User: The target is a MarR family transcriptional regulator from Paenibacillus.

Target sequence: MTEPNFDKCLYFTVSKLNRTITRIAEEEFSRIGLSPTYAFLLMLVNSTPGITPTELSEKLFVTPSTITRFLDKLEGKGLVRRKGEGKRICVHPTEASAAMQAKLDDAWDALCPRYFELFGEEMCRELSNVAKAAAEKAK

Starting binder: PPSPFEGEGKPFFALLVLAMYLNYRERLQEIREDGDDSDDDEIEELEDAAIFAGEFLRNFFKENS

All structures and binding outcomes here are predictions, and none is measured.

If you try P2K, S3F, R27I and E45D in the binder, what do you anticipate?

Model: A large predicted decline, so the starting binder remains the template. Originally, P2's backbone hydrogen-bonds to target W108 and R27 forms a salt bridge with target E26, while S3 and E45 only graze the target. The variant cannot be placed reliably. Isoleucine cannot keep that bridge, but any of the edits could contribute.

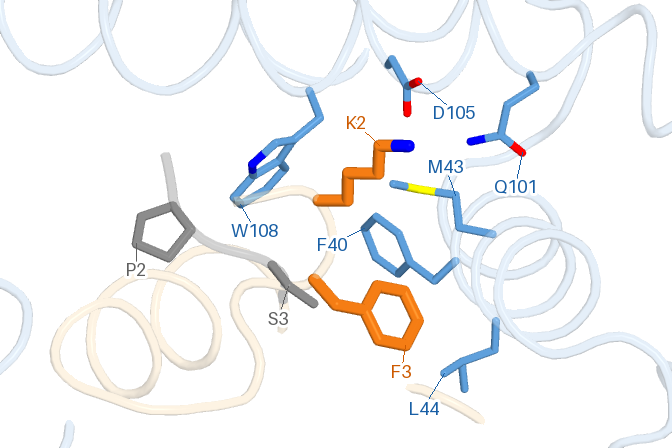
S3F and P2K near target M43, D105 and W108, with old side chains gray, new ones orange and target residues blue. Throughout, dashed lines are the polar contacts of just the one model drawn; some don't hold up in repeat predictions, and the text doesn't count them.

User: Would N23E with F52M count as affinity-maturing?

Model: No, predicted affinity erodes. E23 keeps N23's contacts with target N18 and T22 and adds R19. M52 still meets target T37, L60 and V62 but loses F70, suggesting that a ring fills this hydrophobic patch better.

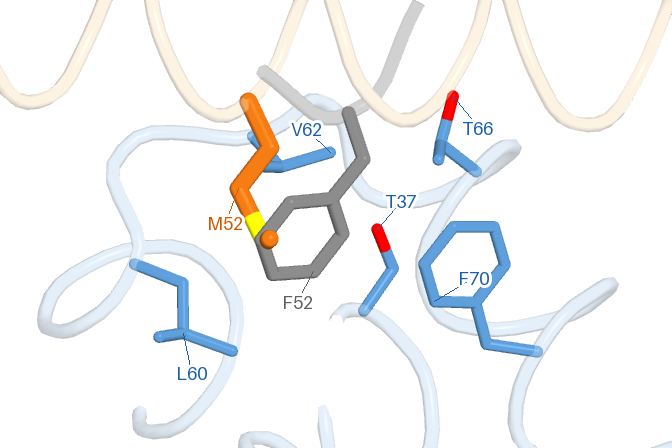
F52M among target T37, L60, V62 and F70.

User: True or false: E44R, E55N, F60L and F61Y would cost the binder some binding.

Model: True, the predicted loss is large. In the template, E44 pairs with target R69 and K73, E55 hydrogen-bonds to target T63 and T66, and F60 rests against target F61. The binder's own F61 has no lasting contact. No dependable binding mode emerges, perhaps partly because R44 faces positive charges.

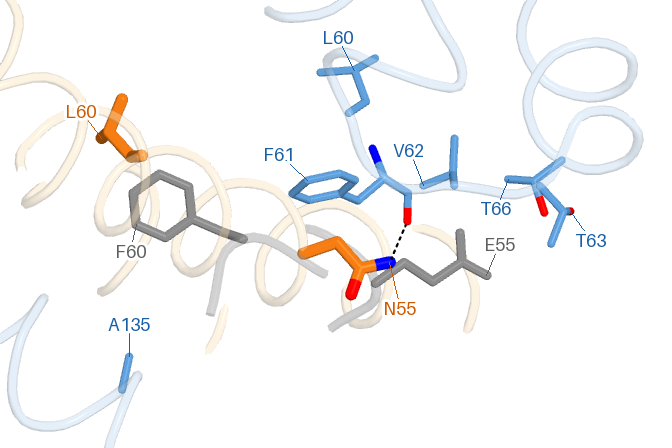
E55N and F60L near target F61, T63 and T66.

User: What would you expect from S3I with Y24Q?

Model: A steep decline in predicted binding. S3 only brushes target W108, while Y24 lies against target T22. Losing the tyrosine ring may matter, but the variant's placement is too uncertain to tell.

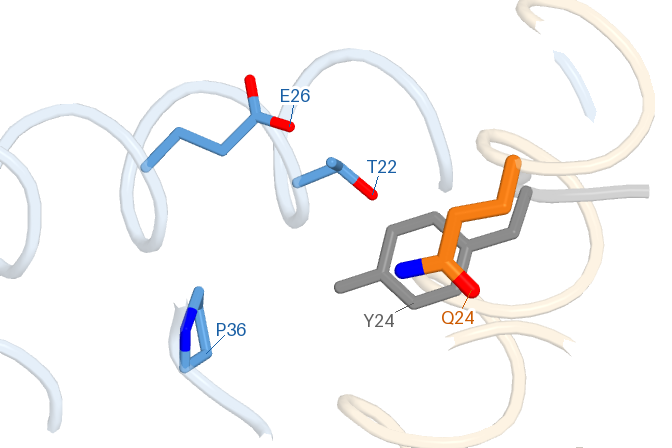
Y24Q beside target T22, E26 and P36.

User: Would E44D, D48L, E55R and N64Y mature affinity?

Model: No, modelled affinity falls sharply. Binder E44 and D48 both pair with target R69 and K73, E55 bonds to target T63 and T66, and N64 has no stable partner. The variant has no convincing fit, plausibly because shortening one acid, removing another and reversing a third disrupts these polar contacts.

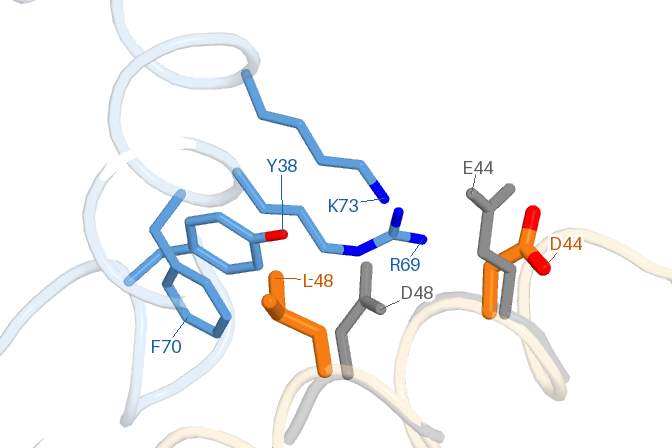
D48L and E44D, laid onto the earlier design's pose, near target Y38, R69 and K73.

User: True or false: F13K would weaken binding.

Model: True, much of the predicted binding is lost. F13 nestles against target F40 and W108, and with lysine the binder has no reliable placement. This lone edit suggests that the aromatic patch tolerates a positive charge poorly.

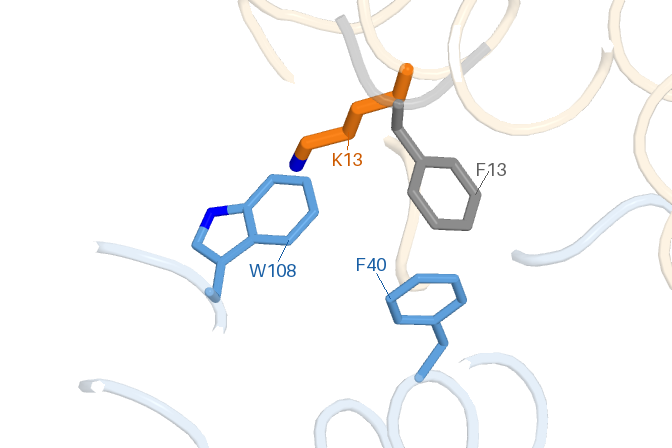
F13K, laid onto the earlier design's pose, beside target F40 and W108.

User: What do you anticipate from P1R with D48E?

Model: A predicted decline. R1 gains salt bridges to target D105 and D109 but gives up proline's contacts with W108 and C112. E48 keeps target Y38, F70 and K73 but loses the bridge to R69. The new charge pairs apparently do not repay the losses.

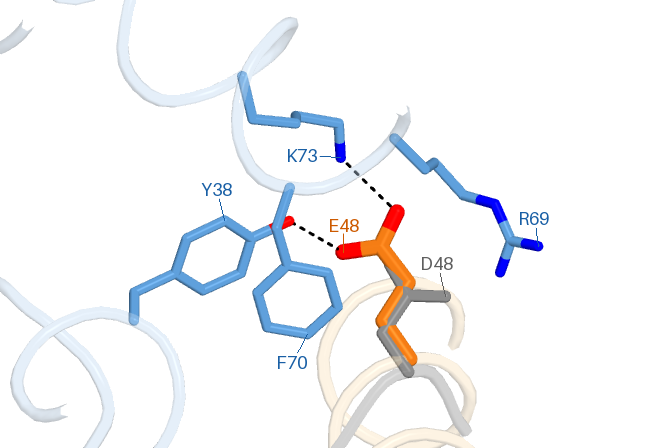
D48E among target Y38, R69, F70 and K73.

User: Is K10L with F52H an affinity-maturing change?

Model: No, computed affinity erodes severely. K10 has no regular partner, whereas F52 sits among target T37, L60, V62 and F70. The new contacts are uncertain, but the smaller, more polar histidine probably suits that patch poorly.

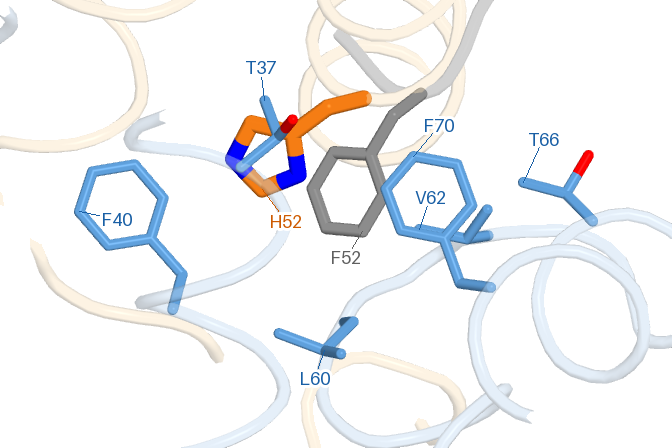
F52H, laid onto the earlier design's pose, among target T37, L60, V62 and F70.

User: True or false: A19G with E26K would cost some binding.

Model: True, a great deal is predicted to go. A19 fits against target N18 and I21, and binder E26 pairs with target R19. No trustworthy complex emerges. Glycine may loosen the helix and lysine may repel R19, but their effects cannot be separated.

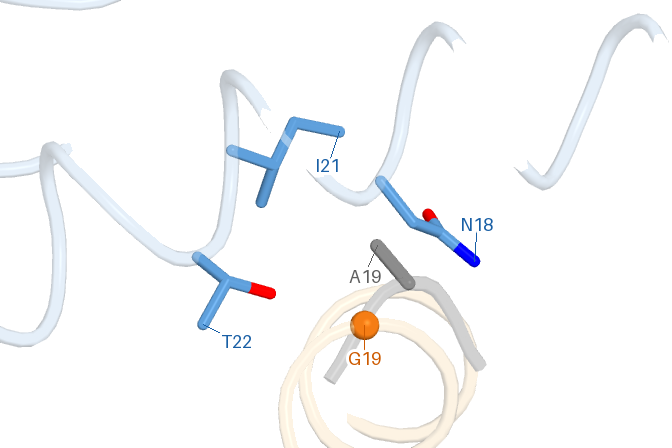
A19G beside target N18, I21 and T22.

User: How would binding respond to N23Q with E30S?

Model: It is expected to decline, leaving the template unchanged. Q23 keeps target T22 and trades N18 for R19, while S30 loses glutamate's salt bridge to target R19. Either edit could be responsible.

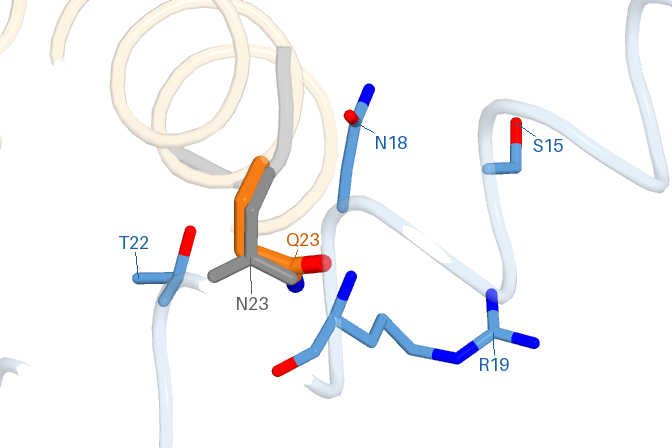
N23Q near target N18, R19 and T22.

User: Would V17Q with N23D mature affinity?

Model: Yes, predicted affinity improves, and this becomes the template. D23 keeps target N18 and T22 and adds a salt bridge to R19. Position 17, previously without a steady contact, now skims target F40. Elsewhere, binder F5 and L16 reach F40 as M20 leaves it, and Y24 hydrogen-bonds to target E26. The bridge is a plausible contributor, though N23D is not tested alone.

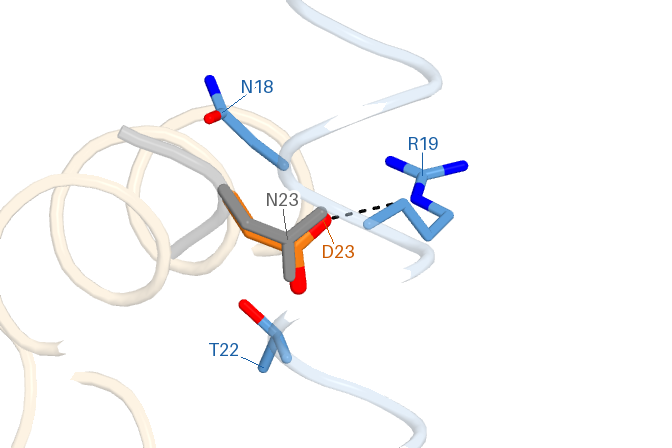
N23D beside target N18, R19 and T22.

User: True or false: P2M with F13M would sacrifice binding.

Model: False; it gains predicted binding, and both edits join the template. M2 keeps the backbone hydrogen bond to target W108. M13 meets target F40 and W108 as phenylalanine does, so a flexible hydrophobic chain seems to serve where lysine does not. Target Y38 gains contact with binder E45 but loses its hydrogen bond to D48. These contacts do not clearly explain the gain.

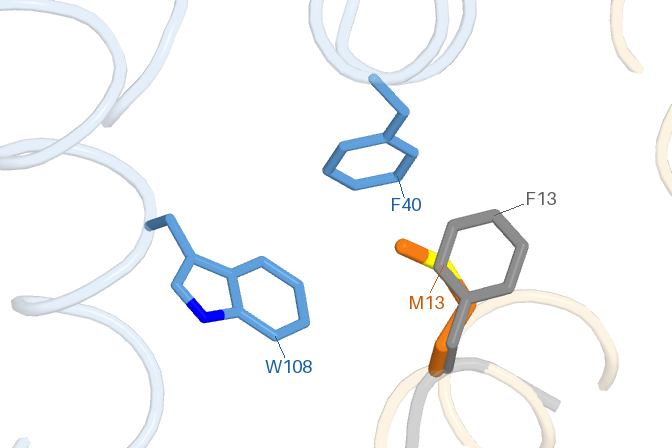
F13M beside target F40 and W108.

User: If you try E30L, what do you expect?

Model: Essentially no predicted change, so the template keeps E30. Leucine loses the salt bridge to target R19 and finds no new partner. That bridge seems dispensable here, perhaps because binder D23 also pairs with R19.

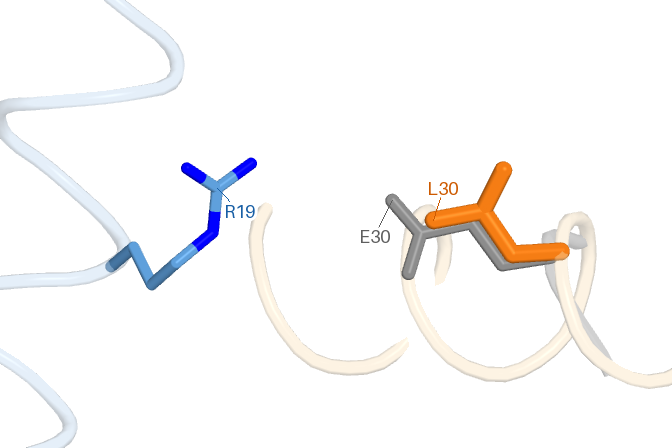
E30L near target R19.

User: Would the binder edit E26M be affinity-maturing?

Model: No, modelled affinity stays about level, and the template stands. Binder E26, which in this template hydrogen-bonds to target S15, gives way to a methionine lying against target Y11 and S15. The added packing may offset the lost bond.

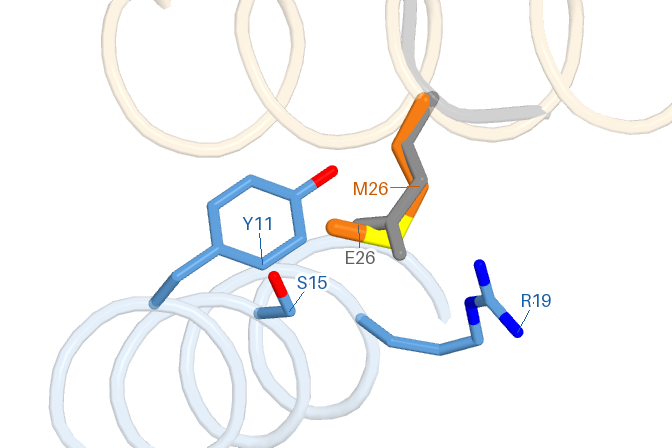
E26M near target Y11, S15 and R19.

User: True or false: P11W would cost the binder some binding.

Model: False; predicted binding strengthens, and W11 enters the template. Proline touches target K132, while tryptophan reaches A135 too. Its broad ring probably covers more of that helix, although binder A19 loses its backbone hydrogen bond to target T22.

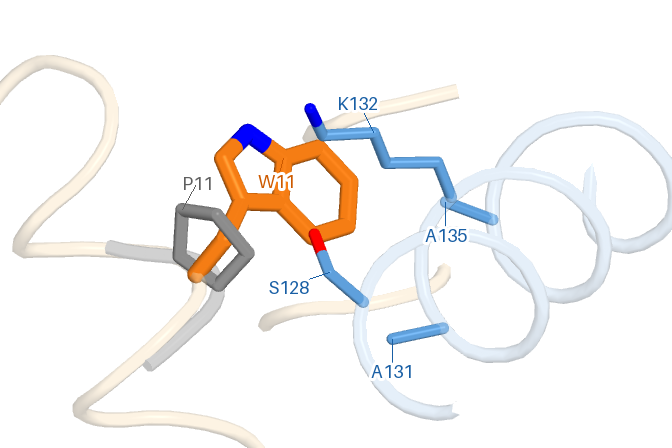
P11W near target A131, K132 and A135.

User: What do you anticipate from P1S, L15F, E55Q and R58E?

Model: A predicted improvement, and all are carried forward. F15 exchanges leucine's contact with target A131 for I21 and Y115, while binder L16 shifts from target F40 to W108 and Y115. Q55 preserves the hydrogen bonds to target T63 and T66 without a charge. Position 1 still only grazes target D109, and 58 still lacks a steady partner. Repacking around F15 may explain the gain, but no edit is isolated.

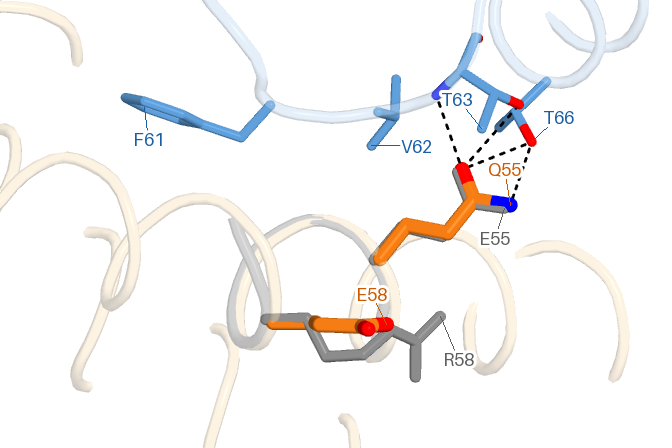
E55Q and R58E with target F61, V62, T63 and T66.

User: Which design is best overall?

Model: The current template, predicted to bind far better than the start, carries P1S, P2M, P11W, F13M, L15F, V17Q, N23D, E55Q and R58E.

Final binder: SMSPFEGEGKWFMAFLQLAMYLDYRERLQEIREDGDDSDDDEIEELEDAAIFAGQFLENFFKENS

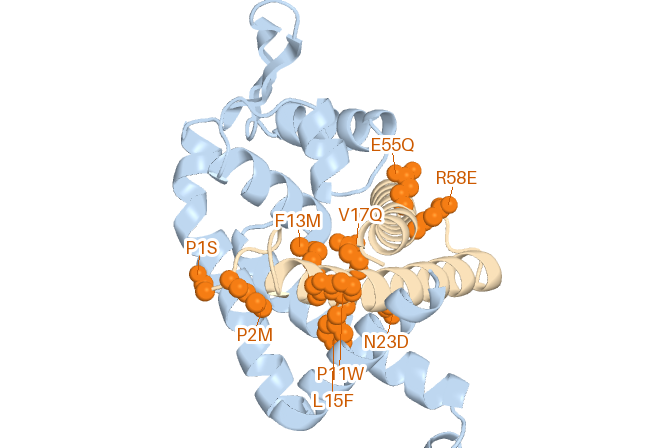
The final complex, with the target pale blue, the binder pale orange and side chains that differ from the start as orange spheres.

User: What does this target want from a binder?

Model: The predictions favor a hydrophobic face on the binder's first helix: W11 against target K132 and A135, and F12, M13, F15 and L16 across target I21, F40, W108 and Y115. On the second helix, they favor F52 against target L60, V62 and F70, with F56 and F60 covering target F61.

Around these, they favor a short acid at 23 facing target R19, E44 and D48 by the target's basic R69 and K73 patch, and glutamine or glutamate at 55 bonding to target T63 and T66. Binder positions 26 and 30 each tolerate the hydrophobic replacement tried alone.

The clearest thing to avoid is lysine at 13. Replacing F52, removing the acids at 44 or 48, and pairing glycine at 19 with lysine at 26 also look unfavorable, though that evidence comes only from combined edits.